# Mutating a nanobody against a nucleoside phosphorylase domain

The target was a nucleoside phosphorylase domain-containing protein from unclassified Deltaproteobacteria.

Target sequence: MKLAIQICSELEWRSTKSILEIKRDKLHRQPFEGYFKYQIGRQAGILYQSGTTKTRAAAACQFAVDTWYPDAIVNLGTCGGVSKNVKNLDIILAKRTIQYDVMQRFGNSSVRFIRGLKTNLDISWVDLSRVEGKIYIGTIASADQDPDDEHRGQLQGKKVVAADWESASIAKICELNKIKCLILRGITDIPKKQISLKQDIQHNDYRKNTPIIMRELFSITGQIEFR

Starting nanobody binder, numbered sequentially like the target and not by an antibody scheme: QVQLVESGGGVVQPGRSLRLSCAASGSISSFDFIGWYRQAPGKQRELVASINNIGNSPNYADSVKGRFTISRDNSKNTMYLQMNSLKPEDTAVYYCYAKRLIDPDDGGQPPSAYWGQGTQVTVSS

Folding the sequences together gives this model.
């Protein structure tokens, strides 16, 4: 099975290069911010950096599909906790993604439009039998912004477990191209009560936890049997 | 809380067969992955066979492929390991296990994994 691994943020990418001990210069090919060939366990393929935001993630994902013809796209990265029942360093497997920053202010939203904001992810092709650790499964919500407390409350009401910037765009591109998609993300930060240092605390957790999470995600990916 | 109980272990000669059973106190169809691990003295525990209930497919270690067959009976909440053409290197304690992906917002977050107590299989002349 030919896999393409999408990494979005710069910190995730730097962590990935360190974990995989990549010492050579990255290859450049727009719209990627960089890419390499990789081997993880028995899996070989391409590893590419998309950048952040839905636009960058979608463009890179579509280009990978069209250029390398992968059997599947695997996204490894980080996310913020939304569910009250998750903690930093928890691993989330997406069964569904939604977009939460799309607003139609005029007219009536159609059922088709609302359904287009969601993607269900079939994981039957992913065998986790050899993975020893807890993996949560649930909905990841994406937007080109961090959620505030109101967003988190609304997302909790929709049984969203985590939020990020890119998962929903990657999942949607894979859905439209009928390509297998696996999204694995780790929780880097959980919102604190509103205080003046809230943003600084979450940023420090992001920086501290990202390398730890990326190491775990690559360990998990090496243990997965892809069918 | 689910309990897993193995049976069917024993001492057999090389080339013979054994069938292991693992009875669960709850529904085995509620788990995402079920199967068998083994641990020989002085070695790390290794996967022998599993069923991916999401994809409804078996998976086997290379060392047992073609000799062992995993199966299940959901009505009895029991899984089985048929072990044919047994070899001395199959000597180990065999553990059944069950694993699930956890929805953090479903009430009563159960453990993600359960293990049986183990049953000894010894293949010797």
């Amino acid at each position: 099975m030919k896999l393409a691994i999408q990494i979005c943020s710069e910190l995730e990418w730097r962590s990935t290069k360190s974990i995989l001990e990549i010492k050579r210069d990255k290859l450049h090919r727009q719209p990627f911010e960089g890419y390499f060939k990789y081997q993880i366990g028995r899996q070989a393929g391409i590893l590419y950096q998309s950048g952040t935001t839905k636009t960058r993630a979608a463009a890179a994902c579509q280009f990978a599909v069209d250029t390398w013809y992968p059997d599947a796209i695997v996204n490894l990265g980080t996310c913020g906790g939304v569910s009250k029942n998750v903690k930093n360093l928890d691993i989330i497997l997406a069964k569904r993604t939604i977009q939460y920053d799309v607003m139609q202010r005029f007219g009536n939203s159609s059922v088709r439009f609302i359904r287009g904001l969601k993607t269900n992810l079939d994981i039957s092709w992913v065998d986790l039998s050899r993975v020893e650790g807890k993996i949560y499964i649930g909905t990841i919500a994406s937007a080109d912004q961090d959620p505030d407390d109101e967003h988190r409350g609304q997302l909790q009401g929709k049984k969203v477990v985590a939020a990020d910037w890119e998962s929903a765009s990657i999942a949607k591109i894979c859905e439209l191209n009928k390509i297998k998609c696996l999204i694995l993300r780790g929780i880097t930060d959980i919102p604190k009560k509103q205080i003046s240092l809230k943003q600084d605390i979450q940023h420090n957790d992001y920086r501290k936890n990202t390398p730890i999470i990326m190491r775990e995600l690559f360990s998990i990916t090496g243990q997965i049997e892809f069918r | 809380q689910v309990q897993l109980v193995e049976s069917g272990g024993g001492v057999v000669q090389p080339g013979r067969s054994l069938r292991l059973s693992c009875a669960a106190s709850g529904s085995i169809s509620s788990f995402d992955f079920i199967g068998w691990y083994r641990q020989a003295p002085g070695k790390q525990r290794e996967l022998v066979a599993s069923i991916n209930n999401i994809g409804n497919s078996p998976n086997y270690a290379d060392s047992v492929k073609g000799r062992f067959t995993i199966s299940r009976d959901n009505s009895k909440n029991t899984m089985y390991l048929q072990m044919n053409s047994l070899k001395p290197e199959d000597t180990a304690v065999y553990y059944c296990y069950a694993k699930r992906l956890i929805d953090p917002d479903d009430g009563g977050q159960p453990p993600s994994a359960y293990w049986g107590q183990g049953t000894q299989v010894t293949v010797s002349s």

Every structure and every effect on binding described here was computed, not measured in an experiment.

## 1. P104I and S112G

With P104I and S112G, both in CDR3, the binder was predicted to bind far more weakly than the starting design, the first incumbent.

The binder's Pro104 had rested against target Asn85, Val86, Tyr136 and Val161, with a backbone hydrogen bond to Asn85, while its Ser112 lay against target Lys134. The candidate could not be placed reliably on the target. Replacing proline and introducing glycine both tend to loosen a loop, which may have mattered here, but neither mutation could be singled out. Both were discarded.

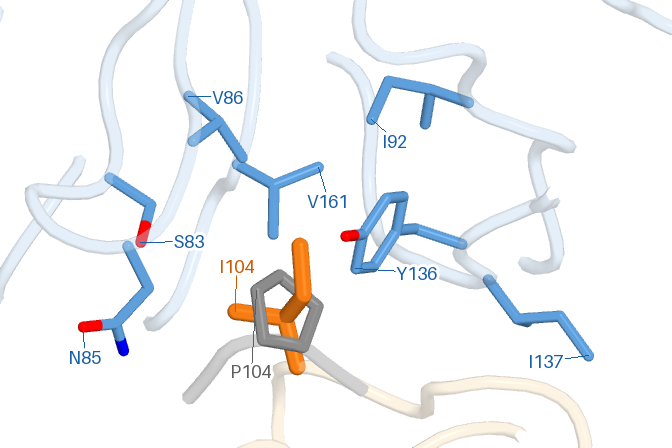
P104I near target Asn85, Val86, Tyr136 and Val161, with the old side chain in gray, the new one in orange and target residues in blue. The close-ups each come from a single predicted structure, whose polar contacts are dashed; the text follows the consensus of the predictions, so the two can differ.

## 2. F33V and I54M

Following F33V in CDR1 and I54M in CDR2, the modelled complex showed greatly impaired binding.

The binder's Phe33 had covered target Asp127, Leu128 and Ser129, whereas the smaller valine reached only Ser129. Met54 kept the contacts of Ile54 with target Ile123 and Ser124. New hydrogen bonds, from binder Ser57 to target Arg227 and from binder Asn59 to target Asp127 and Glu225, did not compensate. Loss of the broad aromatic surface was a plausible cause, although the methionine may have contributed. The incumbent stood.

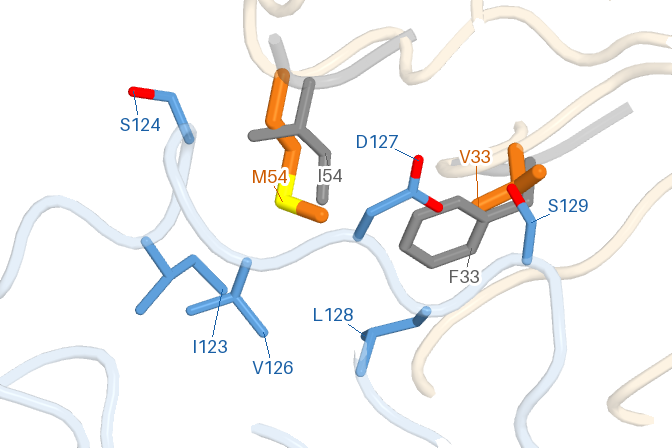
F33V and I54M beside target Ile123, Ser124, Asp127, Leu128 and Ser129.

## 3. L101Y

The L101Y candidate was expected to bind much less strongly than the incumbent.

In CDR3, the binder's Leu101 had nestled against target Leu128, Ile135 and Ile137, an aliphatic patch well suited to leucine. With tyrosine, no dependable binding arrangement emerged. The site probably required a particular nonpolar shape, which a rigid ring tipped with a hydroxyl could not supply. Leucine was retained.

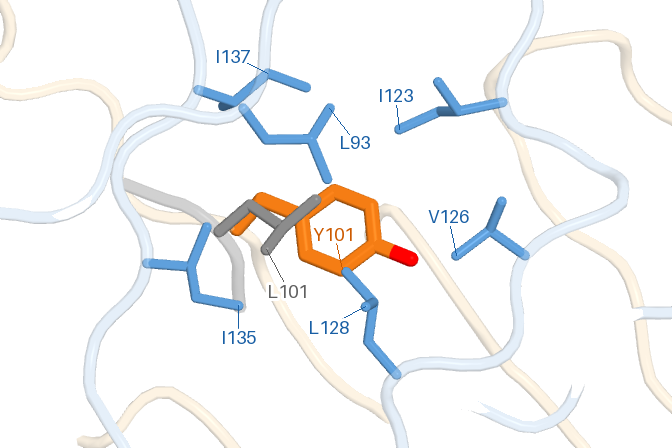
L101Y beside target Leu128, Ile135 and Ile137.

## 4. N52Q

The computed effect of N52Q, in CDR2, on binding was strongly unfavorable.

The binder's Asn52 had only grazed target Ser124, Val126 and Asp127. Glutamine, longer by a methylene group, lay against Ser124 and hydrogen-bonded to the backbone of Ser124 and Val126, and binder Asn59 gained a hydrogen bond to target Asp127. However, binder Ile54 lost contact with target Ile123. The extra length may have displaced this neighboring hydrophobic contact, at a cost the new bonds did not repay. The mutation was dropped.

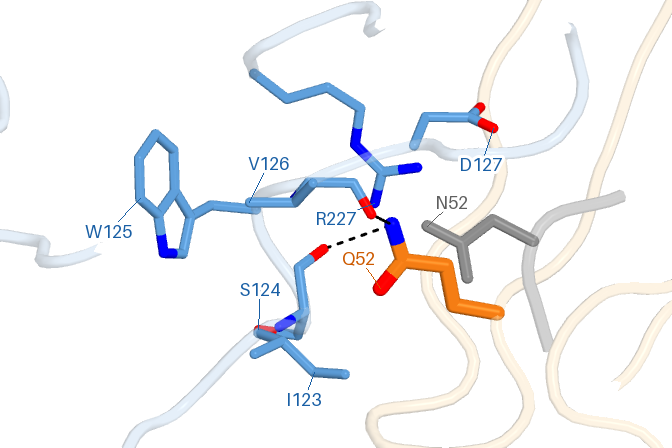
N52Q near target Ile123, Ser124, Val126 and Asp127.

## 5. Q109Y

Given Q109Y in CDR3, the binder was predicted to bind the target worse.

The binder's Gln109 had formed a hydrogen bond with target Tyr136. The new tyrosine instead leaned against target Asn85 and hydrogen-bonded to it. The exchange suggested that the flexible amide's link to Tyr136, a residue also touched by binder Ile102 and Pro104, was the more useful one. Glutamine stayed.

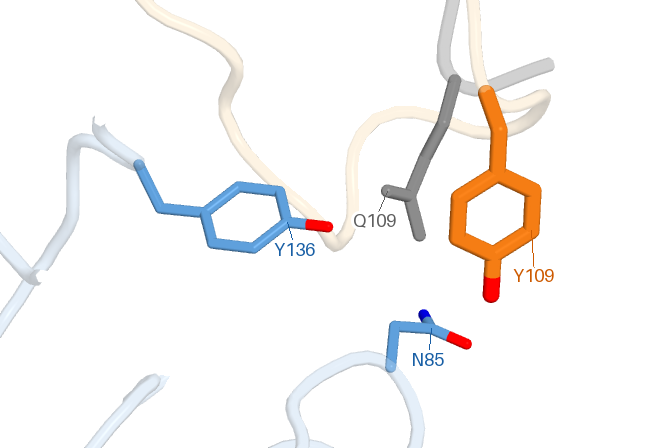
Q109Y with target Asn85 and Tyr136.

## 6. A113D

With A113D in CDR3, binding was predicted to improve.

The binder's Ala113 had made no lasting contact with the target. Aspartate formed a hydrogen bond to the backbone of target Gly133, and binder Lys99 gained a bond to the same residue's backbone. A carboxylate can accept a hydrogen bond from a backbone NH, which alanine's methyl group cannot do, and glycine leaves its backbone especially accessible. The mutation appeared to extend the interface without sacrificing an existing contact. This candidate became the incumbent, and Asp113 was carried forward.

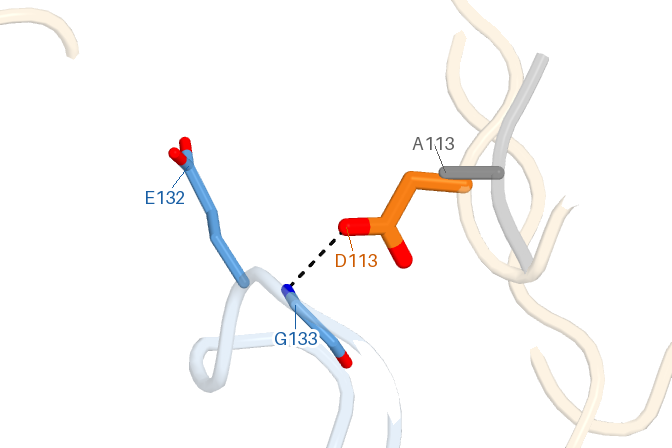
A113D beside target Glu132 and Gly133.

## 7. F33Y and P58R

Following F33Y in CDR1 and P58R in CDR2, the modelled complex showed essentially unchanged binding.

The binder's Tyr33 preserved the ring contacts with target Asp127, Leu128 and Ser129 and added a hydrogen bond to the backbone of Val126. Where binder Pro58 had had no regular partner, the backbone of Arg58 hydrogen-bonded to target Arg227. Meanwhile, binder Tyr97 lost contact with target Ser129. The result was consistent with position 33 accepting either aromatic ring, although opposing effects of the two mutations could have cancelled. Neither was adopted.

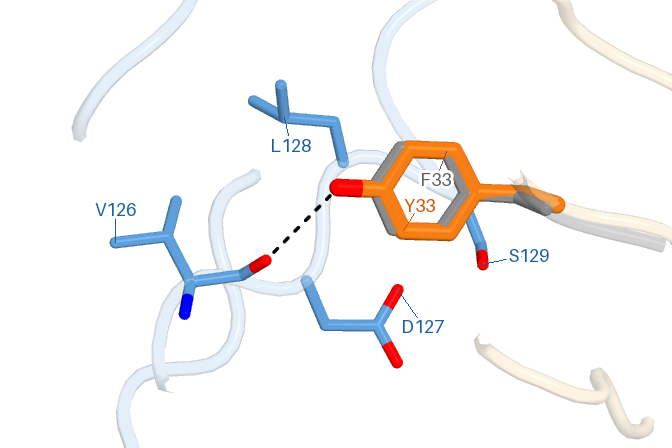
F33Y beside target Val126, Asp127, Leu128 and Ser129.

## 8. I102P and Q109Y

The candidate combining I102P and Q109Y in CDR3 was expected to bind far less strongly than the incumbent.

The binder's Ile102 had paired its backbone with that of target Ile135 and Ile137, much as neighboring β-strands do, while its side chain lay against Lys134 and Tyr136. Proline lacks the amide hydrogen that such pairing needs. The second mutation, already unfavorable alone, removed the binder glutamine that bonded to target Tyr136. Modelling found no convincing complex, so the damage could not be apportioned. The incumbent remained.

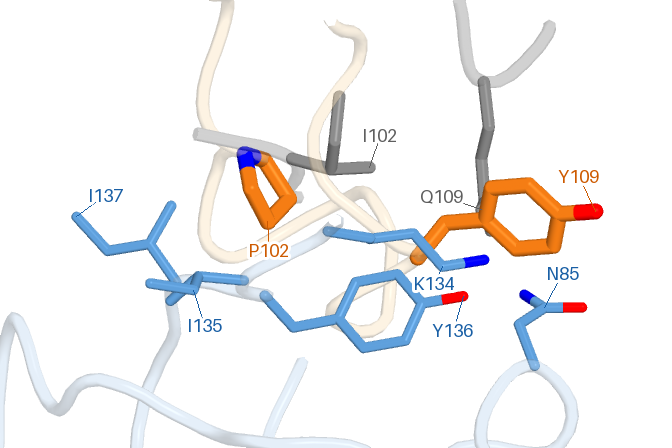
I102P and Q109Y, with the candidate laid onto the incumbent's pose, near target Asn85 and Lys134 to Ile137.

## 9. P104W and Q109W

The predicted effect of P104W and Q109W together was strongly unfavorable.

In the incumbent's CDR3, Pro104 had fitted against target Val86, Tyr136 and Val161 and bonded through its backbone to Asn85, while Gln109 bonded to target Tyr136. With tryptophan at both positions, the binder's placement became uncertain. Such large rings may have crowded the surroundings of Tyr136, and the loop also lost the restraint of proline. The pair was rejected without revealing which mutation mattered more.

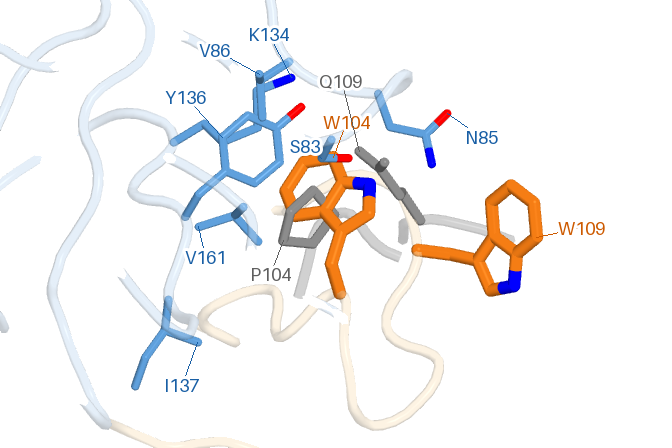
P104W and Q109W, with the candidate laid onto the incumbent's pose, near target Asn85, Val86, Tyr136 and Val161.

## 10. I102L

Given I102L in CDR3, the binder was predicted to bind the target far worse.

Like isoleucine, the binder's Leu102 touched target Lys134 and Tyr136 and paired with the backbone of Ile135 and Ile137. Binder Pro104 even gained contact with target Asn85, and binder Ser112 a hydrogen bond to the backbone of target Gly133. The contacts therefore did not explain the loss. One possibility was that β-branched isoleucine better favored the extended backbone needed for pairing. Isoleucine was kept.

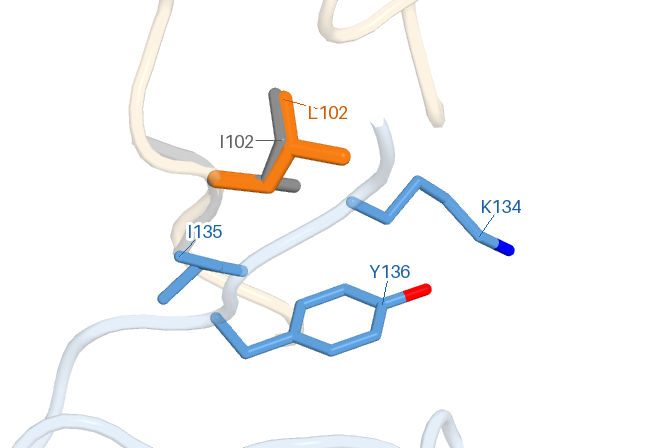
I102L against target Lys134, Ile135 and Tyr136.

## 11. S50G and N59R

With S50G and N59R, both in CDR2, binding was predicted to be severely compromised.

The binder's Ser50 had hydrogen-bonded to target Ser129, and glycine left that bond unmade. Binder Asn59 had touched target Glu225 and hydrogen-bonded to Arg227. Arginine formed salt bridges with target Asp127 and Glu225, but also pressed its positive charge close to Arg227. Elsewhere, binder Leu47 lost contact with target Ser129, while binder Pro104 gained contact with target Asn85. Poorer support for Ser129, charge repulsion or both may have outweighed the salt bridges. Neither mutation was kept.

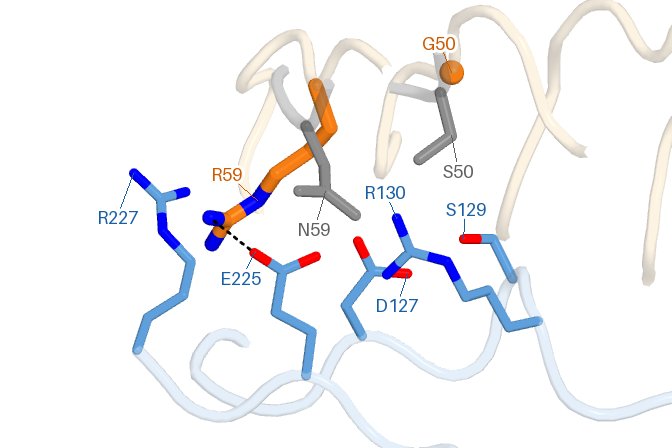
S50G and N59R near target Asp127, Ser129, Glu225 and Arg227.

## 12. L101I and S112L

Following L101I and S112L in CDR3, the complex showed sharply impaired binding in the prediction.

The binder's Leu101 had sat against target Leu128, Ile135 and Ile137, and its Ser112 had touched target Lys134 and hydrogen-bonded to that residue's backbone. The candidate yielded no trustworthy pose. Isoleucine branches closer to the backbone than leucine and may have fitted the patch poorly, while leucine at 112 replaced a small hydroxyl-bearing side chain with nonpolar bulk. Either could have been responsible, and the incumbent stood.

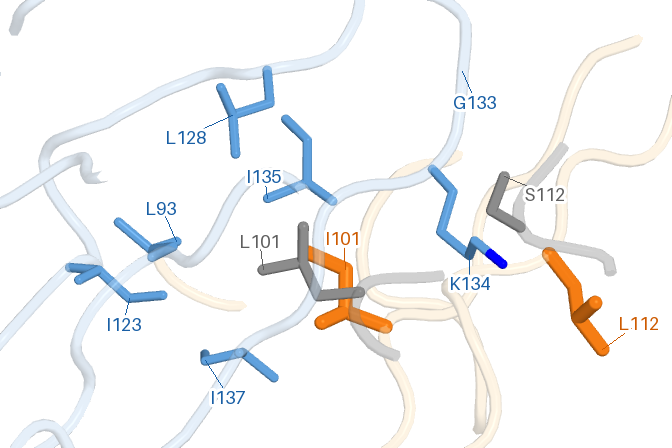
L101I and S112L, with the candidate laid onto the incumbent's pose, near target Leu128, Lys134, Ile135 and Ile137.

## 13. I102P

The candidate carrying I102P alone was expected to bind much more weakly than the incumbent.

The backbone pairing of binder Ile102 with target Ile135 and Ile137, and its contacts with Lys134 and Tyr136, gave way to no credible bound structure. This mutation was thus sufficient for a large predicted loss without Q109Y. As with leucine, the likely weakness was poorer support for an extended CDR3 segment, here compounded by proline's missing amide hydrogen. It was discarded.

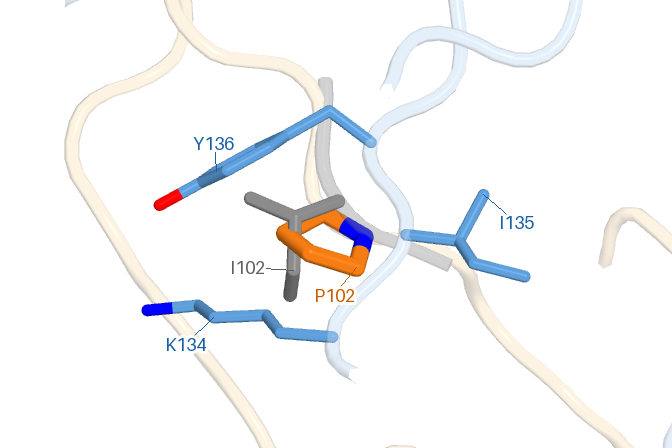
I102P beside target Lys134, Ile135 and Tyr136.

## 14. G107P

The computed effect of G107P on binding was about neutral.

Neither glycine nor proline at this CDR3 position made a persistent contact with the target. The loop apparently tolerated proline here, where the backbone had no target partner, unlike at position 102. Any stiffening brought no evident benefit, so the incumbent kept its glycine.

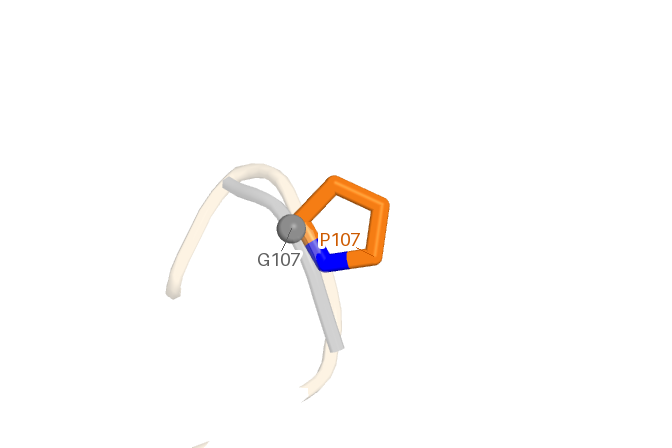
G107P, with no target residue near enough to be drawn.

## 15. N53L and P58T

Given N53L and P58T in CDR2, the binder was predicted to bind the target better.

Binder position 53 stayed out of regular contact with the target as either asparagine or leucine. Thr58, unlike the proline it replaced, made a backbone hydrogen bond to target Arg227. Removing proline may have freed the backbone to do so, yet Arg58 had made the same bond in candidate 7 with no net gain. The bond alone was therefore an incomplete explanation, and an indirect contribution from Leu53 remained possible. Both mutations joined Asp113 in the new incumbent.

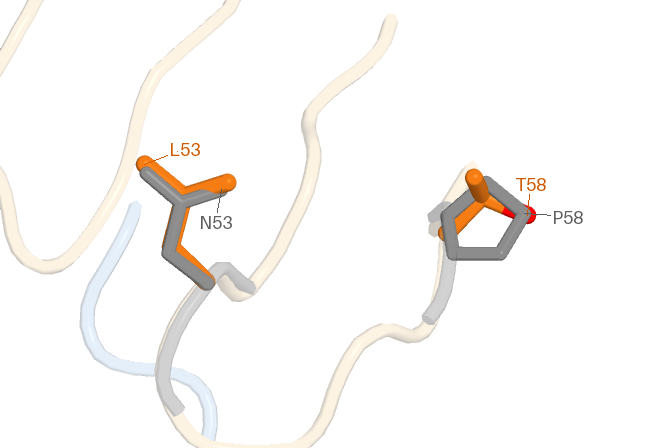
N53L and P58T, with no target residue near enough to be drawn.

## 16. N52K

With N52K in CDR2, predicted binding was greatly weakened.

In this incumbent, the binder's Asn52 hydrogen-bonded to the backbone of target Ser124 and Val126. Lysine kept the Val126 bond but merely lay against Ser124. Binder Ile54 lost contact with target Ile123 and Ser124, and binder Asn59 with target Glu225, although binder Ser57 gained a hydrogen bond to target Arg227. Both glutamine and lysine had now cost the Ile123 contact, suggesting that longer side chains at 52 disturbed the seating of CDR2. Asparagine stayed.

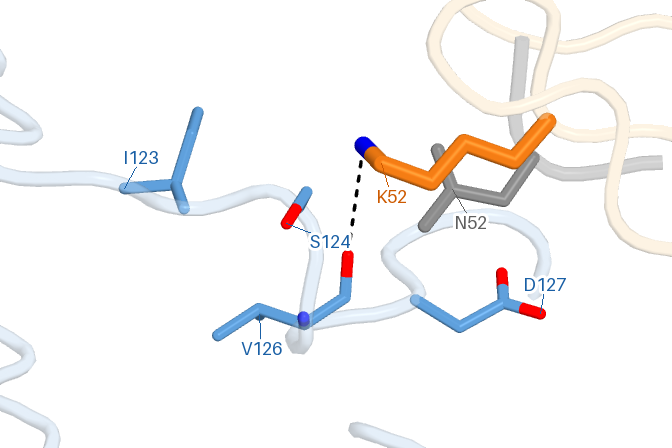
N52K near target Ile123, Ser124, Val126 and Asp127.

## 17. P104Y

Following P104Y in CDR3, the modelled complex showed heavily impaired binding.

The binder's Tyr104 kept the proline's contacts with target Val86, Tyr136 and Val161, touched Asn85 and Ile92, and hydrogen-bonded to Asp90. However, the backbone bond to Asn85 disappeared. So did the hydrogen bonds from binder Asp105 to target Ser83 and from binder Thr58 to target Arg227, along with the contact of binder Ile102 with target Lys134. The larger residue reached more of the target but seemed to unsettle the rest of the interface. Together with the isoleucine and tryptophan candidates, this pointed to a need for compact, rigid proline, which was retained.

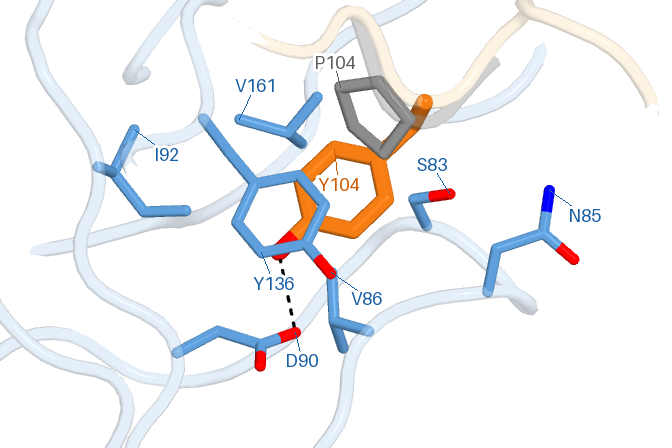
P104Y among target Ser83, Asn85, Val86, Asp90, Ile92, Tyr136 and Val161.

## The resulting design

The best design was candidate 15, carrying N53L, P58T and A113D. It was predicted to bind far better than the starting nanobody, and its interface was modelled with confidence.

Final binder sequence: QVQLVESGGGVVQPGRSLRLSCAASGSISSFDFIGWYRQAPGKQRELVASINLIGNSTNYADSVKGRFTISRDNSKNTMYLQMNSLKPEDTAVYYCYAKRLIDPDDGGQPPSDYWGQGTQVTVSS

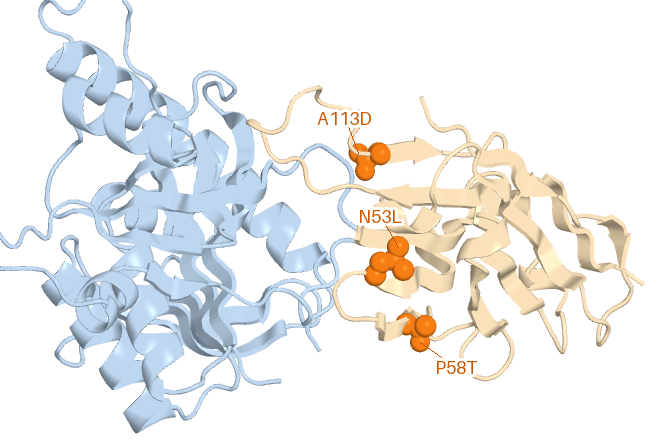
The whole final complex, with the target in pale blue, the binder in pale orange and the side chains that differ from the start as orange spheres.

## What the predictions favored for this target

The predictions favored a closely fitted CDR3: leucine at 101 against target Leu128, Ile135 and Ile137; isoleucine at 102, pairing with the backbone of target Ile135 and Ile137; and proline at 104 beside target Val86, Tyr136 and Val161. Around this core they favored modest polar side chains, with Gln109 bonding to target Tyr136 and Asp113 to the backbone of target Gly133. Binder Ser112, which bonded to target Lys134, was changed only alongside other residues.

Outside CDR3, they favored a short amide at 52, leaving binder Ile54 against target Ile123, and favored Leu53 and Thr58 as a pair. Paired mutations suggested, less firmly, keeping an aromatic ring at 33 over target Asp127 and Leu128, serine at 50 and asparagine at 59. The final model also used binder Asp105 at target Ser83 and Asn85, Lys99 at the backbone of target Val131 and Gly133, and framework salt bridges from binder Arg45 and Asp62 to target Glu132 and Arg42. None of these binder positions was varied.

The predictions disfavored larger side chains at 52, 101, 104 and 109, and either proline or leucine at 102. New hydrogen bonds and salt bridges did not rescue candidates that disturbed an existing fit. The computed gains came from binder positions that had previously made no lasting contact with the target.